The target was the head decoration protein from Raoultella sp. 10-1.

Target sequence: MLTDIEDRSFRDVCIYRDDPIFSHYTKTFATLAVDTVPGTLLASDGTAYASGSDILIALDSHKAGANVPVIVVDRGVVLNRAGLIGTNATAVANAIAAIKAAGLNRVSE

Starting minibinder sequence: SNPSESESLSDEEVRELYRRFKRMGEKNPERFDSNMQQIARAVGVPDGKPSEEQALEFFRRNAGKLKRRVADLENN

In silico complex, binder last:
């Protein structure tokens, strides 16, 4: 699935997984409001993440649209802080806080 | 060759663990479908879902990890 360059992009976000079974799943967004790349921060409704506990992290690339199946981080992952892509630095800071608060994944520096 | 000796579950316990996993799947069908597809790949059936027997065997072989993951799903 991933090439050498795309594999590094995935690894720029997901640097460790406890297992390949529970680390991610495919969520189909009825409306995906923004393009994704690995690391794109989303809310569950497919809009760009801003703040709060409703956060998903994309692991693959898609164009915005209807009924878009995006692979998202689930649990047991160590995420690279530098690989997270938000609309601004505040959104990324909020995401890191939310990820740590949920306790399902870790964020590496 | 996995460390099944330290985390062995009886057949009954494995079936119950799998039932718990399936119940959690009712709460998030998309996650469940993905998890089952990923299990299918792990057991050599890449184009579909594992049979119940294949899924139970996967659970038996990986009981320690899966016990923790199912509990995590139930609590989160």
């Amino acid at each position: 699935m991933l090439t050498d360059i795309e594999d590094r992009s995935f690894r720029d976000v997901c640097i460790y997984r406890d297992d390949p079974i529970f680390s991610h799943y495919t969520k189909t967004f009825a409306t995906l409001a923004v393009d994704t790349v690995p690391g794109t921060l989303l809310a569950s409704d497919g809009t760009a993440y801003a703040s709060g506990s409703d956060i998903l992290i994309a692991l693959d690339s898609h164009k915005a649209g209807a009924n878009v199946p995006v692979i998202v981080v689930d649990r047991g992952v160590v995420l690279n802080r530098a690989g997270l892509i938000g609309t601004n630095a505040t959104a990324v800071a909020n995401a890191i806080a939310a990820i740590k608060a949920a306790g399902l994944n870790r964020v590496s520096e | 060759s996995n460390p099944s000796e330290s985390e062995s579950l009886s057949d009954e316990e494995v079936r119950e663990l799998y039932r718990r996993f399936k119940r959690m799947g009712e709460k998030n069908p998309e996650r469940f479908d993905s998890n089952m597809q990923q299990i299918a790949r792990a057991v050599g059936v890449p184009d579909g879902k594992p049979s119940e027997e294949q899924a139970l065997e996967f659970f038996r072989r990986n009981a320690g990890k899966l016990k923790r993951r199912v509990a995590d799903l139930e609590n989160n």

All structures and binding effects here are computed predictions that only experiments could confirm.

Trial 1 made the binder replacements N35->D in helix 2 and L73->M in helix 3. N35 had hydrogen-bonded to the backbone of target I21 and rested on target F22, while L73 lay against target R75. The variant scored far below the starting design and had no reliable binding pose. Aspartate cannot donate a hydrogen bond as asparagine does, which may have contributed.

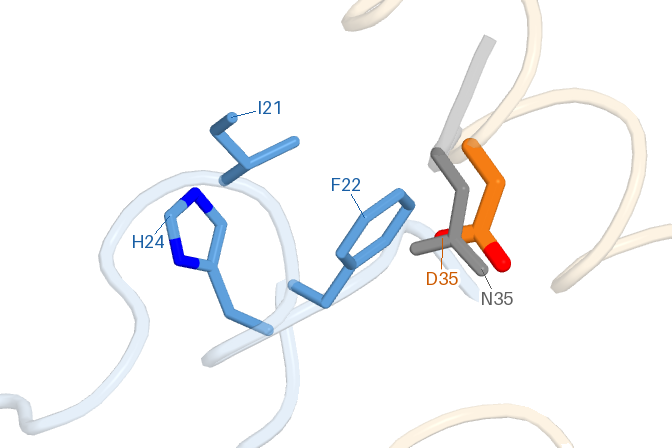
Binder N35->D near target I21, F22 and H24, with the old side chain gray, the new one orange and target residues blue. The close-ups each come from a single predicted structure, whose polar contacts are dashed; the text follows the consensus of the predictions, so the two can differ.

Trial 2 paired E30->R with N35->M, both in helix 2. E30 had touched target K27 and bonded to the backbone of target T28, as N35 had to that of target I21. The modelled interaction got much weaker, leaving the binder's placement uncertain. Reversing one charge and removing an amide plausibly disrupted both bonds.

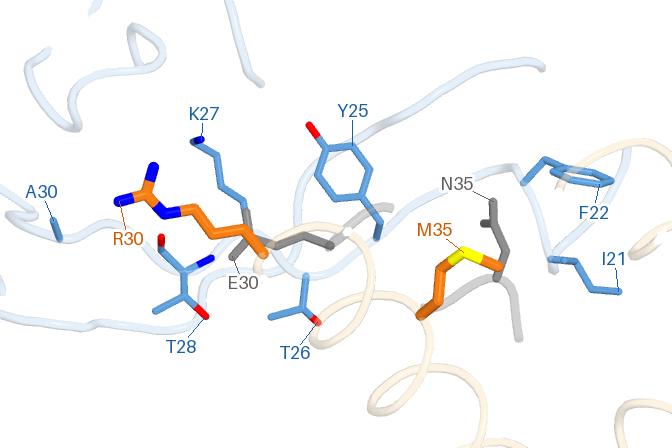
Binder E30->R and N35->M near target I21, F22, K27 and T28.

Trial 3 combined F21->V in helix 1 with Q38->R in helix 2. Binder F21 had leaned on target F22, and Q38 had hydrogen-bonded to target H24 and the target I21 backbone. The modelled interface deteriorated sharply. V21 still met target F22, and R38 bonded to the backbones of target I21 and H24. Binder N28 and E30 gained contacts with target Y25, while N35 lost its backbone bond. The long arginine may have shifted the helix, though these contacts did not clearly explain so large a drop.

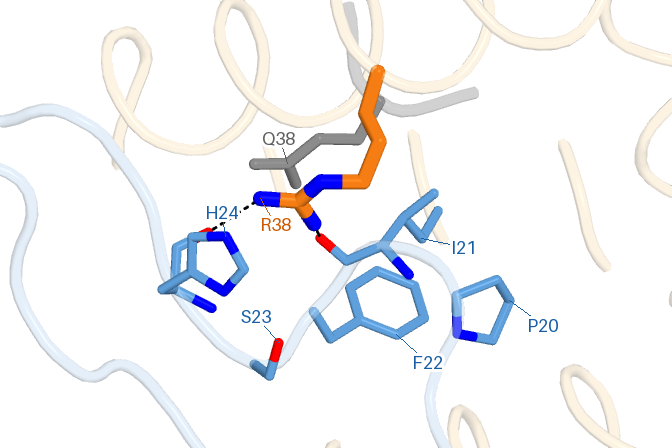
Binder Q38->R beside target P20, I21 and H24.

Trial 4 introduced L66->M and L73->R in helix 3, where the leucines had contacted target F22 and R75, respectively. It scored far below the start, without a dependable pose. Repulsion between the new arginine and target R75 was one possible cause.

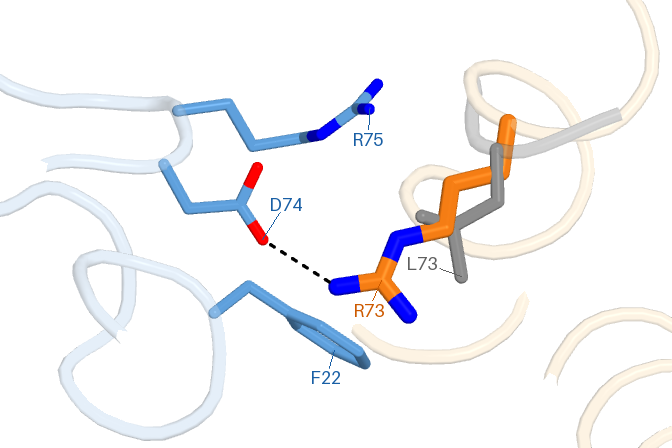
Binder L73->R near target F22, D74 and R75.

Trial 5 joined F21->I, at a contact with target F22, to R31->F in helix 2. R31 had lain against target Y25 and formed a salt bridge with target D74, close to the like charge of target R75. The modelled interaction became far weaker, and the binder could not be placed with confidence. Losing the salt bridge probably mattered, although neither replacement was tested alone.

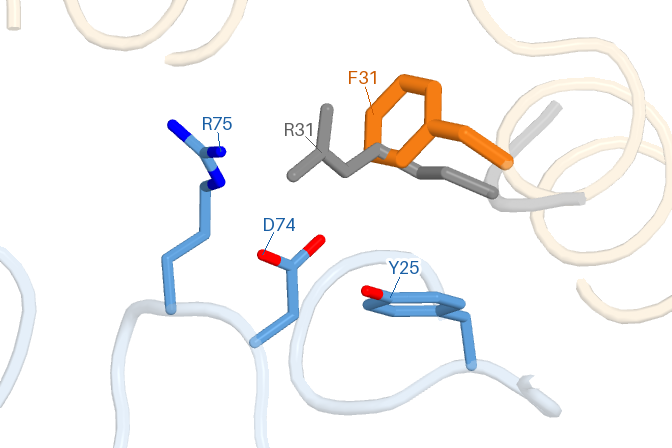
Binder R31->F, overlaid on the earlier pose, with target Y25, D74 and R75.

Trial 6 made the single replacement F58->Y in helix 3, where the ring had rested on target I21. It scored below the start. Y58 kept that contact, so the cause was unclear, but a hydroxyl may have been unwelcome in a nonpolar setting.

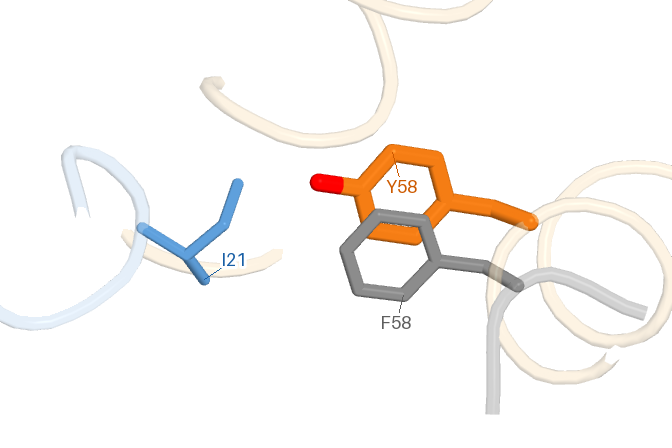
Binder F58->Y beside target I21.

Trial 7 tested E30->H with Q38->L, changing side chains that had hydrogen-bonded to target T28 and to target I21 and H24, respectively. The modelled interface deteriorated greatly, and no trustworthy pose emerged. Leucine's side chain cannot form glutamine's hydrogen bonds, a likely part of the cost.

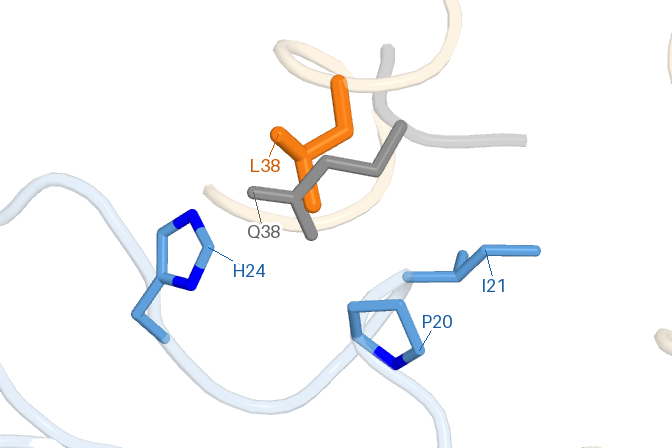
Binder Q38->L near target P20, I21 and H24.

Trial 8 applied E30->F alone, at the contact with target K27 and T28. The variant scored far below the start and lacked a reliable pose. This isolated position 30, suggesting that an aromatic ring could not stand in for a carboxylate accepting a backbone hydrogen bond next to a lysine.

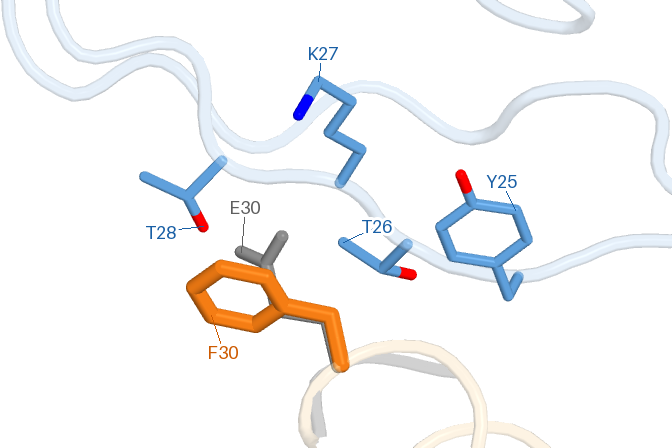
Binder E30->F, overlaid on the earlier pose, with target Y25 through T28.

Trial 9 brought together N28->W in a loop and S34->I in helix 2. Binder N28 had only grazed target Y25, whereas S34 sat against it and bonded to the target T26 backbone. The modelled interaction got much weaker, with the pose unresolved. Isoleucine lacks serine's hydroxyl, and either larger residue could have crowded target Y25.

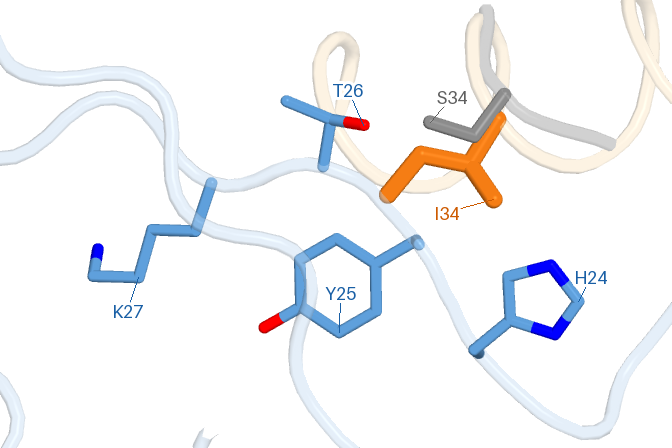
Binder S34->I, overlaid on the earlier pose, with target H24 through K27.

Trial 10 made Q38->H, replacing the glutamine that had touched and bonded to target I21 and H24. The modelled interface improved, and this variant became the working design. H38 stayed against both residues and gave up the bond to target H24, but now bonded to the backbones of both target P20 and I21. Its rigid, polar ring seemed to suit the backbone of this target loop.

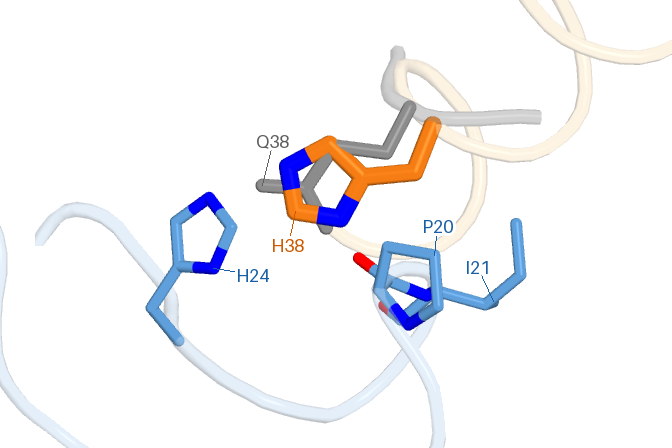
Binder Q38->H beside target P20, I21 and H24.

Trial 11 combined H38->S, at the contact with target P20, I21 and H24, and L66->M, at the contact with target F22. It scored far below the working design and gave no dependable placement. Serine was perhaps too short to reach the loop backbone, though the methionine's share could not be separated.

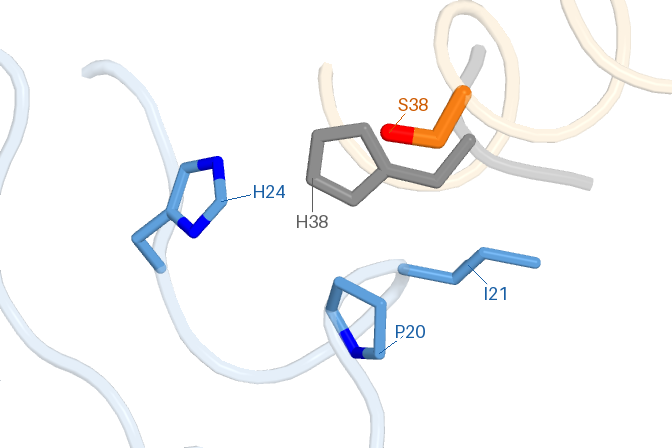
Binder H38->S near target P20, I21 and H24.

Trial 12 paired H38->N, at the same loop contact, with A71->E in helix 3, where alanine had made no consistent contact with the target. The modelled interaction got weaker. N38 kept both backbone bonds but no longer lay against target H24, and E71 found no steady partner. This hinted that histidine's packing mattered alongside its hydrogen bonds, although the added charge might also have contributed.

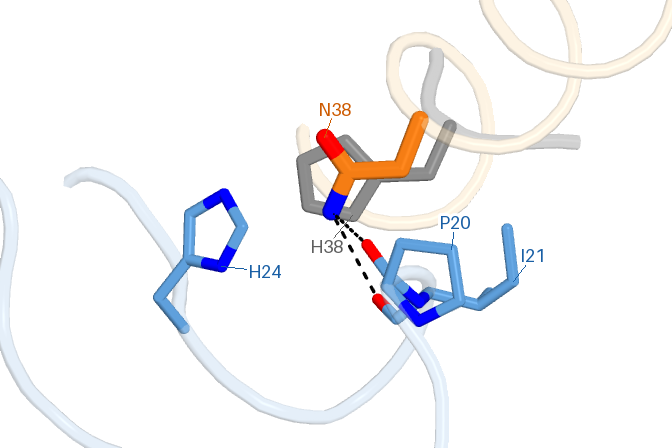
Binder H38->N beside target P20, I21 and H24.

Trial 13 introduced K65->R and D72->S in helix 3. K65 had touched target D19, and the backbone of D72 had bonded to target R75. The variant scored above the working design, and both replacements were carried forward. R65 formed a salt bridge with target D19 and bonded to the target D18 backbone, while S72 added a side-chain hydrogen bond to target R75. Either set of new polar contacts could have supplied the gain.

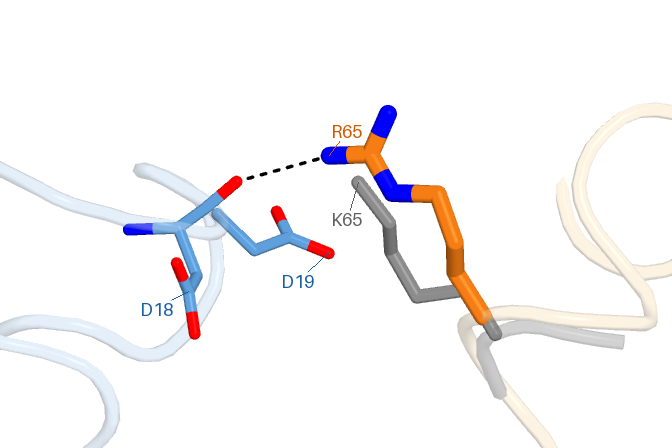
Binder K65->R near target D18 and D19.

Trial 14 tested F21->L with N76->R at the binder's C-terminus. F21 had rested on target F22, and N76 had brushed target R75, A102 and L104. The modelled interface deteriorated markedly. L21 scarcely reached target F22 and R76 only skimmed target R75, although binder N35 recovered its bond to the target I21 backbone, which the working design had lost. Thinner packing around target F22 may have been partly responsible.

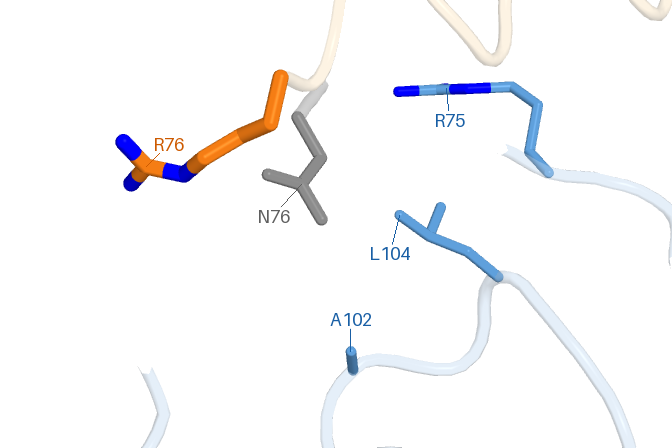
Binder N76->R near target R75, A102 and L104.

Trial 15 made E30->M and I39->L in helix 2. E30 had touched target K27 and bonded to both the backbone and side chain of target T28, while I39 lay against target I21. The modelled interaction became much weaker, and the pose was uncertain. As with the other replacements at position 30, loss of the carboxylate was a likely cause.

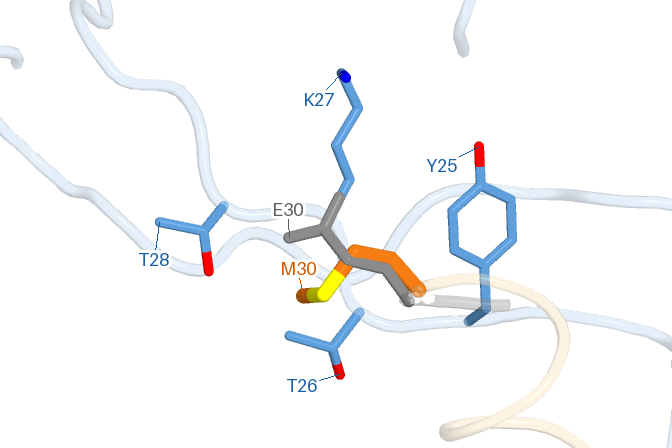
Binder E30->M, overlaid on the earlier pose, with target Y25 through T28.

Trial 16 combined L66->M and R69->A in helix 3. Both old side chains had contacted target F22, and R69 had also formed a salt bridge with target D18. The modelled interaction got stronger, and the pair joined the working design. M66 and A69 both sat against target F22, and binder N35 regained its bond to target I21. The salt bridge was evidently dispensable here. Alanine may have made room for methionine and the target ring to settle together; the earlier variants with M66 had retained R69 and carried other replacements.

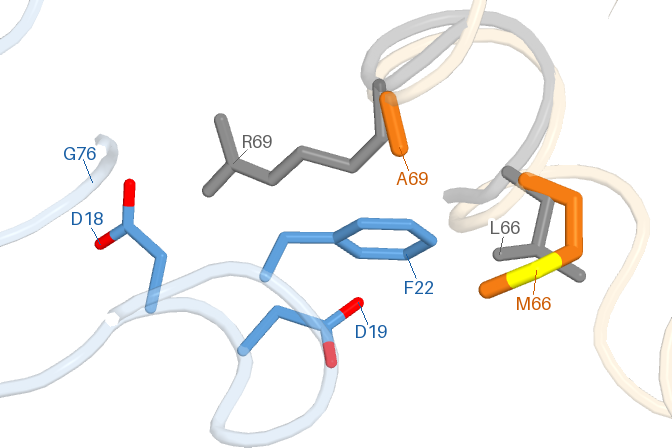
Binder R69->A and L66->M near target D18, D19 and F22.

Trial 17 paired R31->Y with L73->T. R31 had touched target Y25 and paired with the charge of target D74, and L73 had lain along target R75. The variant scored far below the working design, with no reliable pose. Again an aromatic ring could not supply the salt bridge, and threonine probably offered less packing surface.

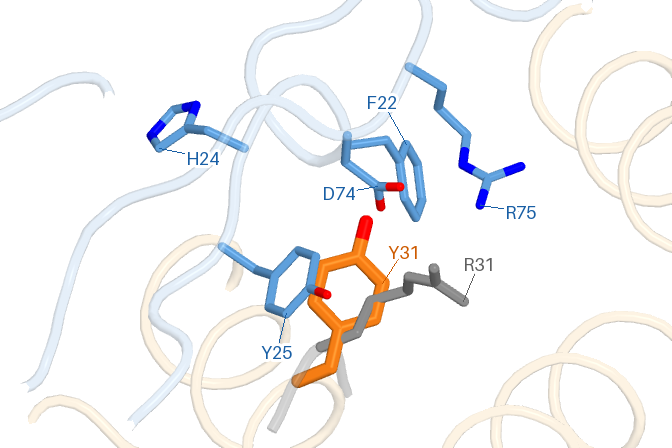
Binder R31->Y, overlaid on the earlier pose, with target Y25, D74 and R75.

Trial 18 put F21->L together with N35->D. Binder F21 by then only grazed target F22, while N35 rested on that ring and bonded to the target I21 backbone. The modelled interface deteriorated severely, leaving the placement in doubt. As in trial 1, a negative charge beside nonpolar side chains and a backbone carbonyl was a plausible liability.

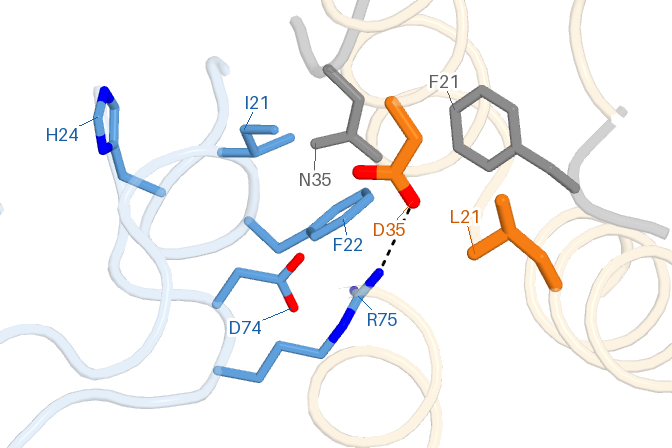
Binder N35->D and F21->L near target I21, F22 and H24.

Trial 19 made S34->E and H38->F. S34 had bonded to the target backbone at T26, and H38 at P20 and I21. The modelled interaction got far weaker, and no dependable pose was found. Phenylalanine kept a ring but lacked histidine's nitrogens, and glutamate may have been too large for the space beside target Y25.

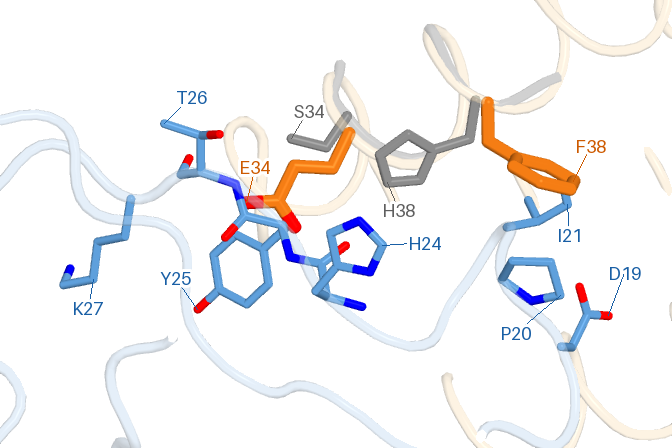
Binder H38->F and S34->E, overlaid on the earlier pose, with target P20, I21, H24, Y25 and T26.

The best design came from trial 16 and carried Q38->H, K65->R, L66->M, R69->A and D72->S. It scored far above the start, and its interface was predicted with confidence.

Final sequence: SNPSESESLSDEEVRELYRRFKRMGEKNPERFDSNMQHIARAVGVPDGKPSEEQALEFFRRNAGRMKRAVASLENN

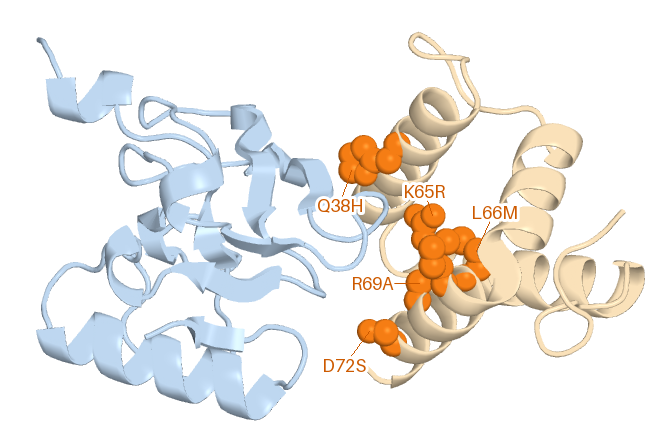
The final complex, with the target pale blue, the binder pale orange and the side chains that differ from the start as orange spheres.

The predictions favored a binder whose helix 2 met the target backbone with polar side chains: glutamate at 30 for target T28, a small hydroxyl at 34 for target T26, a neutral amide at 35 for target I21, and histidine at 38 for target P20 and I21. Arginine at 31 added a salt bridge to target D74. Single replacements supported the choices at 30 and 38, while the others rested on paired changes.

Around these bonds, the models favored nonpolar cover for target I21 from binder I39 and F58, and for target F22 from binder M66 and A69 as a pair. They also favored R65 and S72 together, facing target D19 and R75, with binder L73 retained beside that target arginine. They argued against nonpolar or charge-altering replacements at the polar positions of helix 2, a shorter or much longer side chain at 38, and tyrosine at 58. Every variant that replaced binder F21 with a smaller aliphatic residue also scored far lower, though always alongside a second change.